The starting design was a 74-residue helical minibinder that rested its first helix against an SHSP domain-containing protein from Trypanosomatidae.

Target sequence: MFTSIFSSRSRGSWIPPIDIIDQDSNFTMIMDLPEVKKEDLKVYTERSNIVCISGNRYRSKQDEDLKDLLIVAERGYGRFERCFELPTSIDDSSVKASFRNQILRVVVPKEASKDVNPSASIKIE

Starting design: PESKLPYFPLYFANFDYHLQRYGDVDHVLAAFRFALRRLGDEGEAFARYVLEETKGYSERERRIAREAIRRAFQ

The predicted pose of the binder on its target:
């Protein structure tokens, strides 16, 4: 009998890089998000152990006006969404996110025993 | 020691990122070895997990995944 395990997913035209650190009482997620505006950035949870991060990376107006003149284009732009299934249940009410210097940091406390929770949105400070 | 099975989705996310971002065996092999160094005797189970998760990927991507796994166990 085969059972599918939920895996992390990535969607969109750009896939920003992340580090996830497994600490004693929490996970720490660190994502590089150059040219992402805080107002376009969302952090939310699903079930008791999934954290999702979504947003958009847009060129400046000046750079967008010059886009047709590009001859090398490696930077990657567009919408992103990444969701991560963490190995333990989390305390989604205590998740903290901050966005500074184009780096998103999300601290996700672990939960000792908990039923599956509904989704929640996390304030980014 | 406790099973690392609950970590497989995160190790796969790392593997898949390198597959999508770079699309070459060397980067994907490095990502797979990163997982193996942390998985102890569960490396073969993770290899099976990766093959199942990439089953619907393009033939090119599946070939890269298979080759990276093959090299990692040599």

The binder's Tyr7 hydrogen-bonded to the target's Asp22 and, like the binder's Pro6, touched target Pro87. Further along the helix, Pro9 met target Glu85, Leu10 lay against target Phe84 and Leu86, Ala13 against target Phe84, and Tyr17 against target Ile15 and Pro17.

All structures and binding changes described here are computational predictions, not observations. Every replacement was made in the binder, and each variant was compared with its parent, the best design up to that point.

## Ala13 to Leu

Ala13, in the first helix, touched the target's Phe84. Leucine here was predicted to diminish binding. It kept that contact and reached target Ser8 and Arg9, while binder Leu10 picked up target Glu85, but the binder moved. The larger side chain probably did not fit the original arrangement.

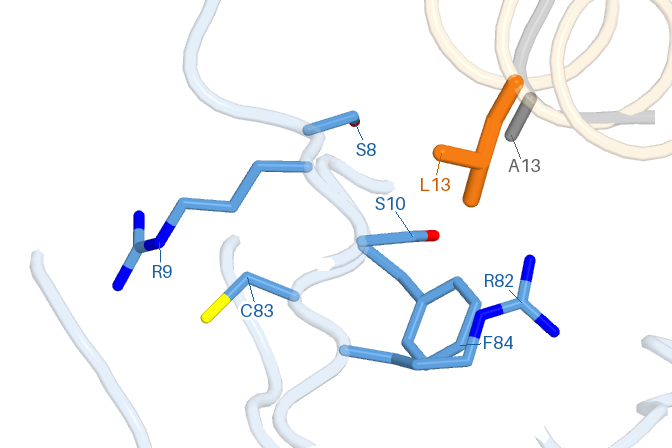
Ala13 to Leu near target Ser8, Arg9 and Phe84, with the old side chain gray, the new one orange and target residues blue. The close-ups each come from a single predicted structure, whose polar contacts are dashed; the discussion ignores those that don't recur across predictions.

## Tyr7 to Val and Tyr17 to Glu

Tyr7 engaged the target's Asp22 and Pro87, and Tyr17 its Ile15 and Pro17. Replacing both was predicted to diminish binding sharply, and no reliable bound arrangement emerged. Valine cannot supply the hydrogen bond and glutamate puts charge beside nonpolar residues, so either could have been responsible.

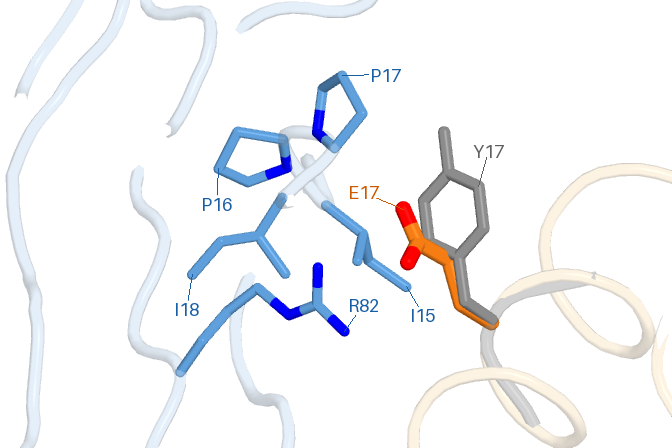
Tyr17 to Glu, overlaid on the parent's pose, near target Ile15 and Pro17.

## Leu10 to Tyr

Leu10 sat against the target's Phe84 and Leu86. Tyrosine alone brought a large predicted drop in binding and left the binder's placement uncertain. This hydrophobic patch apparently could not accommodate a bulky ring with a polar tip.

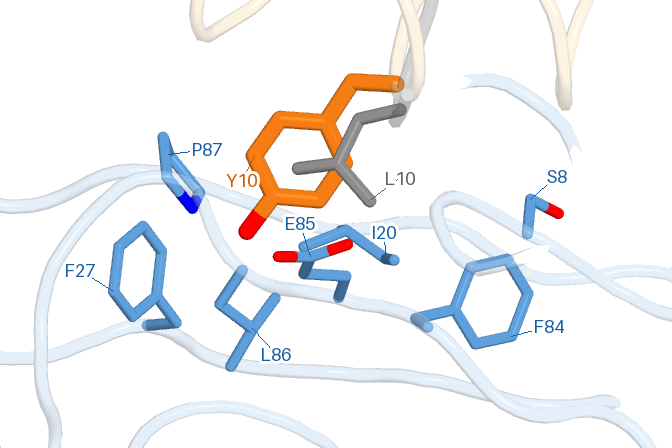
Leu10 to Tyr near target Ile20, Phe84 and Leu86.

## His18 to Asn and Arg33 to Lys

Neither His18, in the first helix, nor Arg33, in the second, touched the target consistently. Together the replacements were predicted to boost binding, and the variant became the parent. The new residues also lacked steady contacts, so the interface did not explain the gain.

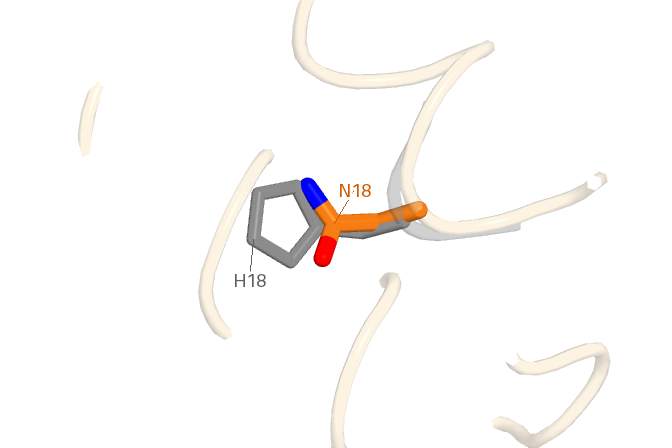
His18 to Asn, with no target residue near enough to draw.

## Pro6 to Leu and Leu10 to Ala

Pro6 contacted the target's Pro87, and Leu10 its Phe84 and Leu86. The pair greatly diminished predicted binding, leaving no dependable model of the complex. Alanine may have left the hydrophobic patch unfilled, though losing the rigid proline could also have mattered.

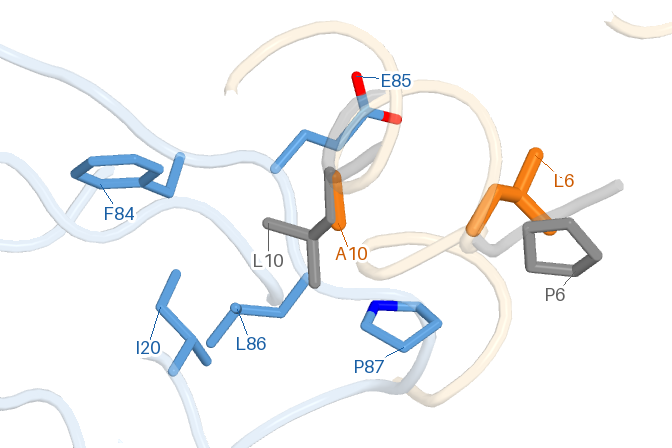
Pro6 to Leu and Leu10 to Ala, overlaid on the parent's pose, near target Phe84, Leu86 and Pro87.

## Pro1 to Gly and Tyr11 to Leu

Pro1, at the chain's start, and Tyr11, in the first helix, had no lasting target contacts. Predicted binding was essentially unchanged, and the parent was kept. Both positions stayed off the interface, which probably explains the tolerance, although binder Leu10 gained a contact with target Pro87.

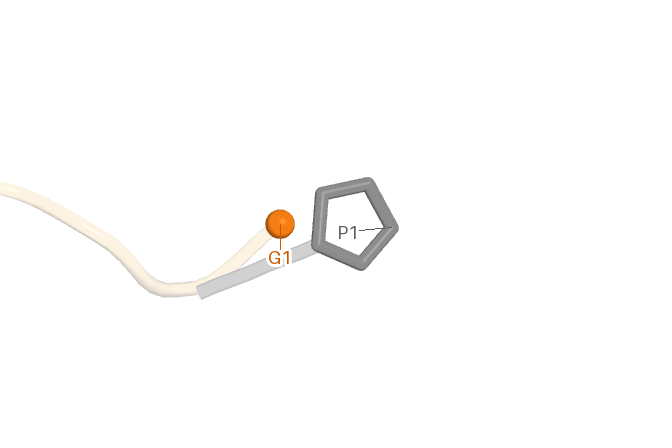
Pro1 to Gly, with no target residue near enough to draw.

## Leu10 to Gln and Arg21 to Val

Leu10 covered the target's Phe84 and Leu86, whereas Arg21, late in the first helix, only grazed its Glu74. This variant was predicted to diminish binding severely and could not be placed reliably. A polar amide on the hydrophobic patch seemed the likelier cause, but this pair alone could not establish that.

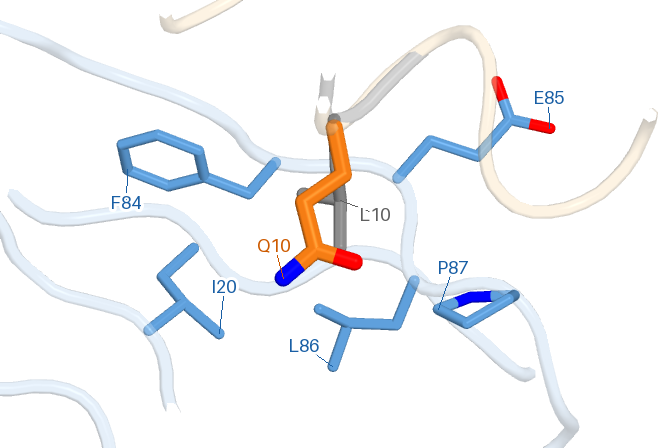
Leu10 to Gln, overlaid on the parent's pose, near target Phe84 and Leu86.

## Tyr17 to Phe and Gln20 to His

Tyr17 rested on the target's Ile15 and Pro17, and Gln20 also touched that Ile15. Predicted binding fell steeply. The new residues kept those partners and binder Leu10 reached target Pro87, but the binder was repositioned. The contacts did not reveal whether the lost hydroxyl or the added histidine ring was responsible.

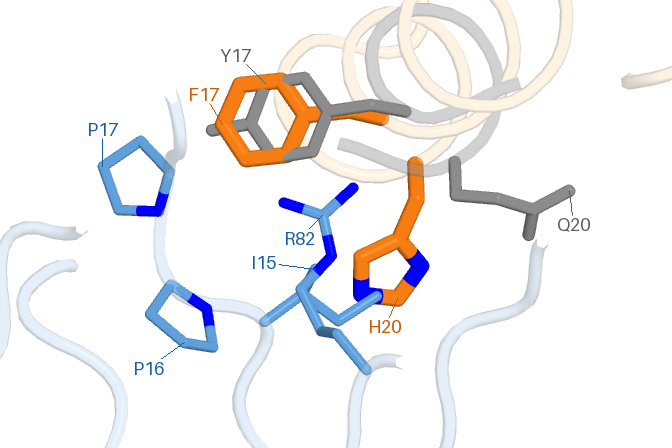
Tyr17 to Phe and Gln20 to His near target Ile15 and Pro17.

## Arg21 to Val

Arg21 made only marginal contact with the target's Glu74. On its own, valine was predicted to boost binding, and it was carried forward. It settled against target Ile15, suggesting that a compact nonpolar contact was worth more than a long, loosely engaged charged side chain. This also implicated Gln10 in the earlier paired loss.

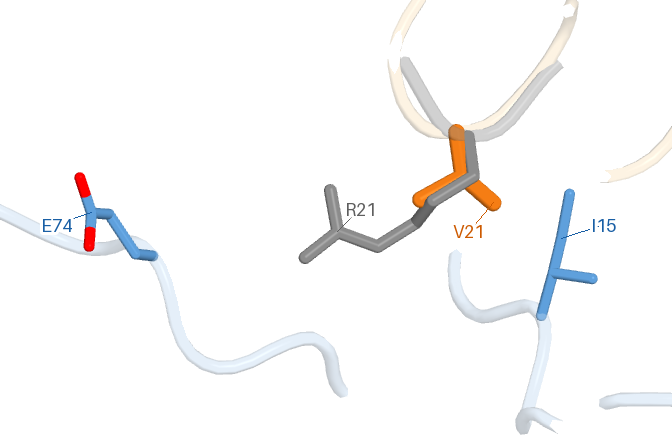
Arg21 to Val near target Ile15 and Glu74.

## Leu5 to Asp and Glu61 to Arg

Leu5, in the first helix, had no steady partner on the target, while Glu61, in the fourth, formed a salt bridge with target Arg9. The replacements were predicted to diminish binding substantially. Neither new residue held a contact, and the binder shifted. Reversing the charge facing Arg9 plausibly turned attraction into repulsion, although Asp5 may have contributed.

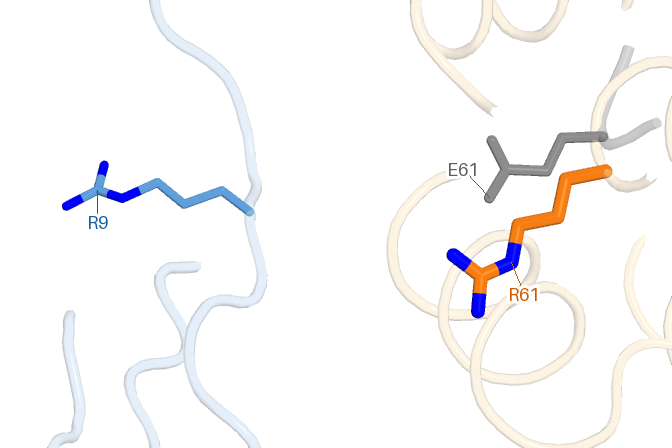
Glu61 to Arg near target Arg9.

## Tyr7 to Asn and Leu10 to Met

Tyr7 bridged the target's Asp22 and Pro87, and Leu10 now touched its Ile20 as well as Phe84 and Leu86. A large loss of binding was predicted, with no trustworthy placement. Asparagine was probably too short to stand in for tyrosine, and flexible methionine may have fitted less snugly than leucine, but their effects were not separated.

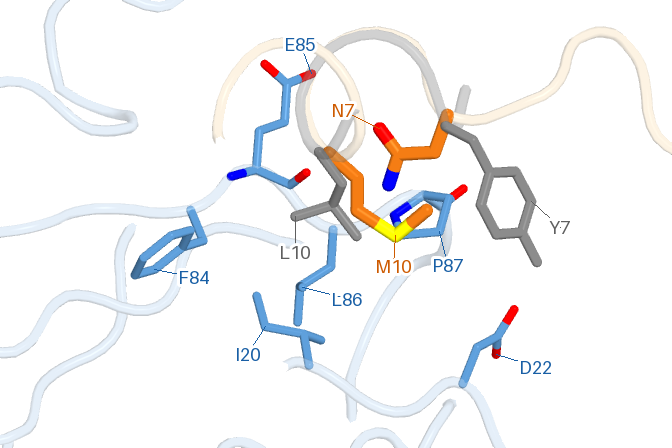
Tyr7 to Asn and Leu10 to Met, overlaid on the parent's pose, near target Asp22, Phe84 and Leu86.

## Leu10 to His and Tyr49 to Asn

Leu10 lay among the target's Ile20, Phe84 and Leu86, while Tyr49, in the third helix, made no persistent target contact. These replacements strongly diminished predicted binding, and the complex was left uncertain. Histidine's polar ring likely suited the patch poorly, though Asn49 might also have disturbed the binder's own fold.

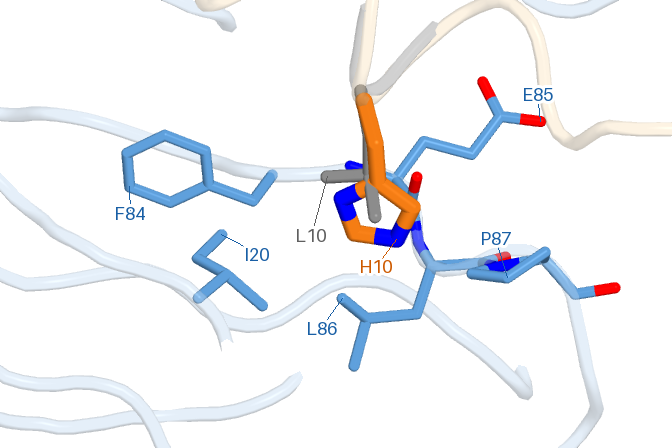
Leu10 to His, overlaid on the parent's pose, near target Ile20, Phe84 and Leu86.

## Leu5 to Gln and Tyr7 to His

Leu5 lacked a steady target contact, whereas Tyr7 met the target's Asp22 and Pro87. The variant was predicted to diminish binding greatly and had no well-defined position on the target. Histidine can hydrogen-bond but may have lacked tyrosine's reach, and an effect of Gln5 could not be excluded.

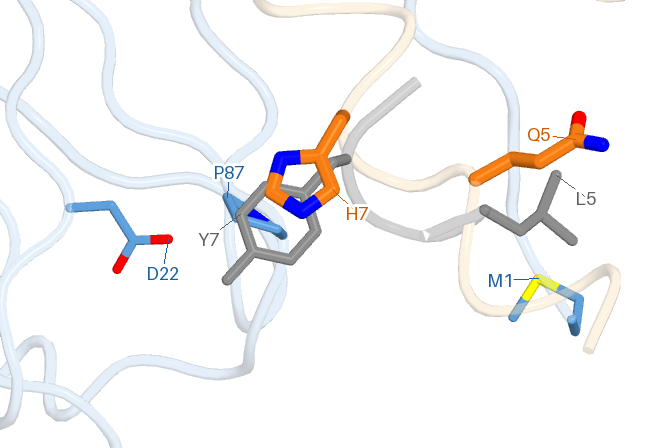
Leu5 to Gln and Tyr7 to His near target Asp22 and Pro87.

## Asn14 to His and Gln20 to Leu

Within the first helix, Asn14 had no regular target contact, and Gln20 in this parent only brushed the target's Arg9 and Ile15. The pair boosted predicted binding, and both replacements were kept. His14 stayed off the interface, Leu20 pressed against Arg9 and Ile15, and binder Asp16 gained a salt bridge with Arg9. Nonpolar contact with the isoleucine and the arginine's hydrocarbon stem was a plausible reason, although Leu20 was not tested alone.

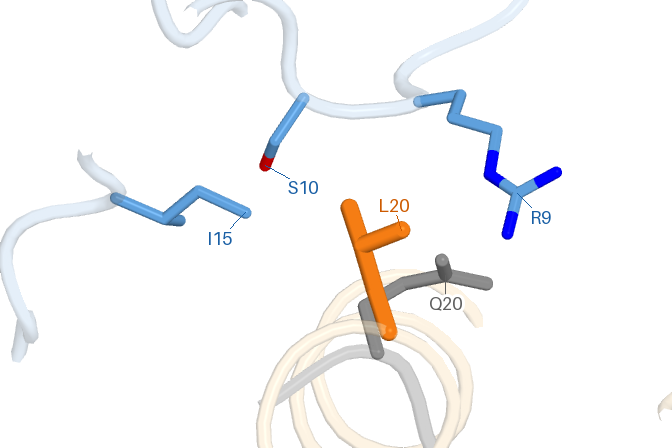
Gln20 to Leu near target Arg9 and Ile15.

## Tyr7 to Trp and Tyr57 to Glu

Tyr7 contacted the target's Asp22 and Pro87, and Tyr57, in a binder loop, leaned on target Arg9. Predicted binding dropped far below the parent's, without a credible bound arrangement. Tryptophan is bulkier and holds its hydrogen-bond donor elsewhere, while glutamate removed the ring beside Arg9. Either change could have accounted for the loss.

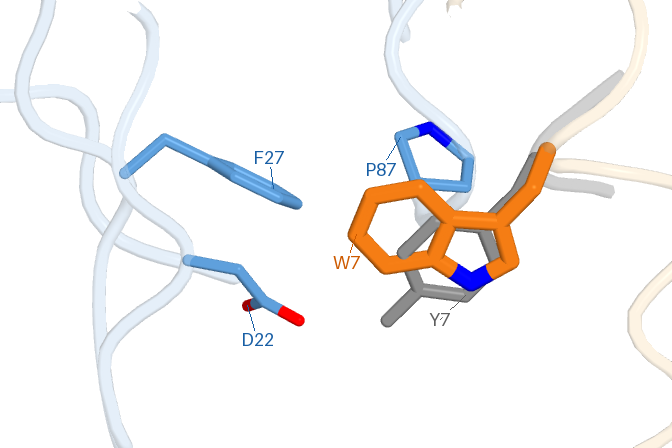
Tyr7 to Trp near target Asp22, Phe27 and Pro87.

## Tyr7 to Gln

Tyr7 hydrogen-bonded to the target's Asp22 while lying against its Pro87. Glutamine by itself was predicted to diminish binding drastically, and the binder could not be positioned with confidence. Hydrogen-bonding ability alone thus seemed insufficient. With the other variants here, this suggested a need for tyrosine's particular combination of ring and hydroxyl.

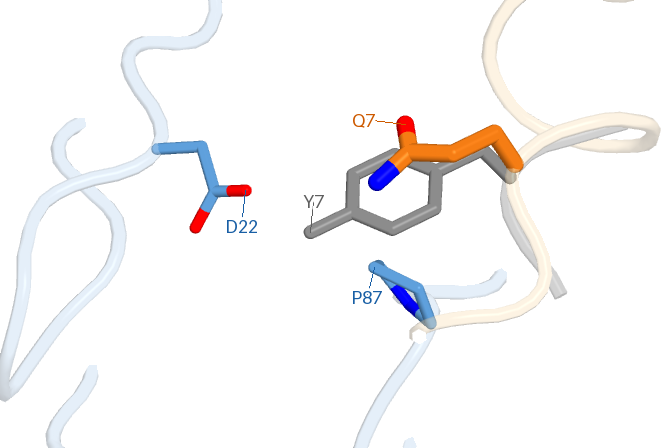
Tyr7 to Gln, overlaid on the parent's pose, near target Asp22 and Pro87.

## Pro6 to Met and Val21 to Tyr

Pro6 touched the target's Pro87, and Val21 its Ile15. The combination was predicted to diminish binding by a wide margin. Met6 still met Pro87, but Tyr21 only skimmed Ile15. Tyrosine may have been too large to sit as valine did, and proline's rigidity may also have been missed.

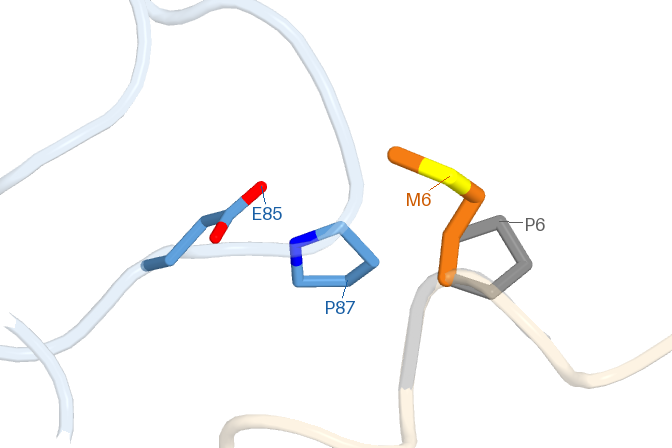
Pro6 to Met near target Glu85 and Pro87.

## Leu20 to Ile

Binder Leu20 lay against the target's Arg9 and Ile15. Isoleucine left predicted binding about level, and the parent was retained. It kept the same partners, suggesting that nonpolar bulk mattered more here than exact branching.

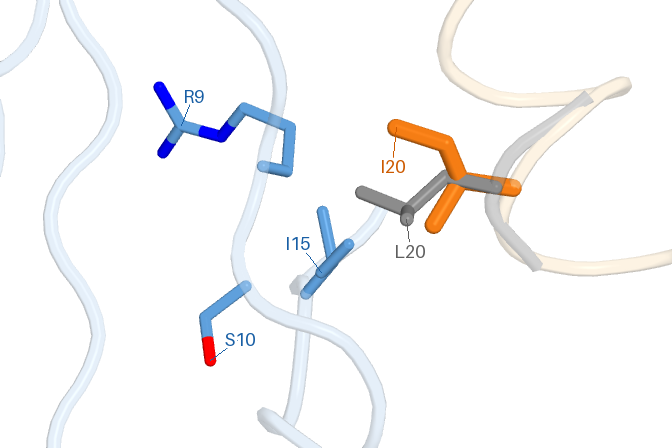
Binder Leu20 to Ile near target Arg9 and Ile15.

## The final design and what the target favors

The best design carried His18 to Asn, Arg33 to Lys, Arg21 to Val, Asn14 to His and Gln20 to Leu. It was predicted to bind far better than the starting design, with a confidently modelled interface.

Final design: PESKLPYFPLYFAHFDYNLLVYGDVDHVLAAFKFALRRLGDEGEAFARYVLEETKGYSERERRIAREAIRRAFQ

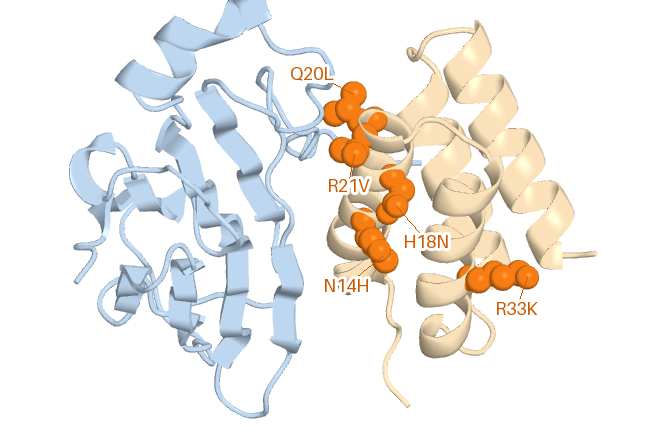
The whole final complex, with the target pale blue, the binder pale orange and side chains that differ from the start as orange spheres.

The predictions favored keeping two anchors in the binder's first helix: tyrosine at 7, spanning target Asp22 and Pro87, and leucine at 10, against target Ile20, Phe84 and Leu86. Every variant altering either greatly diminished predicted binding, though only Tyr7 to Gln and Leu10 to Tyr were tested alone. Nearby, the small Ala13 suited target Phe84 better than leucine did.

Around target Ile15, the predictions favored moderately sized aliphatic residues: leucine or isoleucine at binder position 20 and valine at 21. Target Arg9 was met by the binder's acidic Asp16 and Glu61 and aromatic Tyr57. Retaining Pro6, Tyr17, Tyr57 and Glu61 in the binder appeared prudent, although that evidence came only from paired replacements. The changes to avoid were polar or differently sized residues at position 10, substitutes for Tyr7, extra bulk at 13 and, less certainly, a large ring at 21 or positive charge facing the target's Arg9.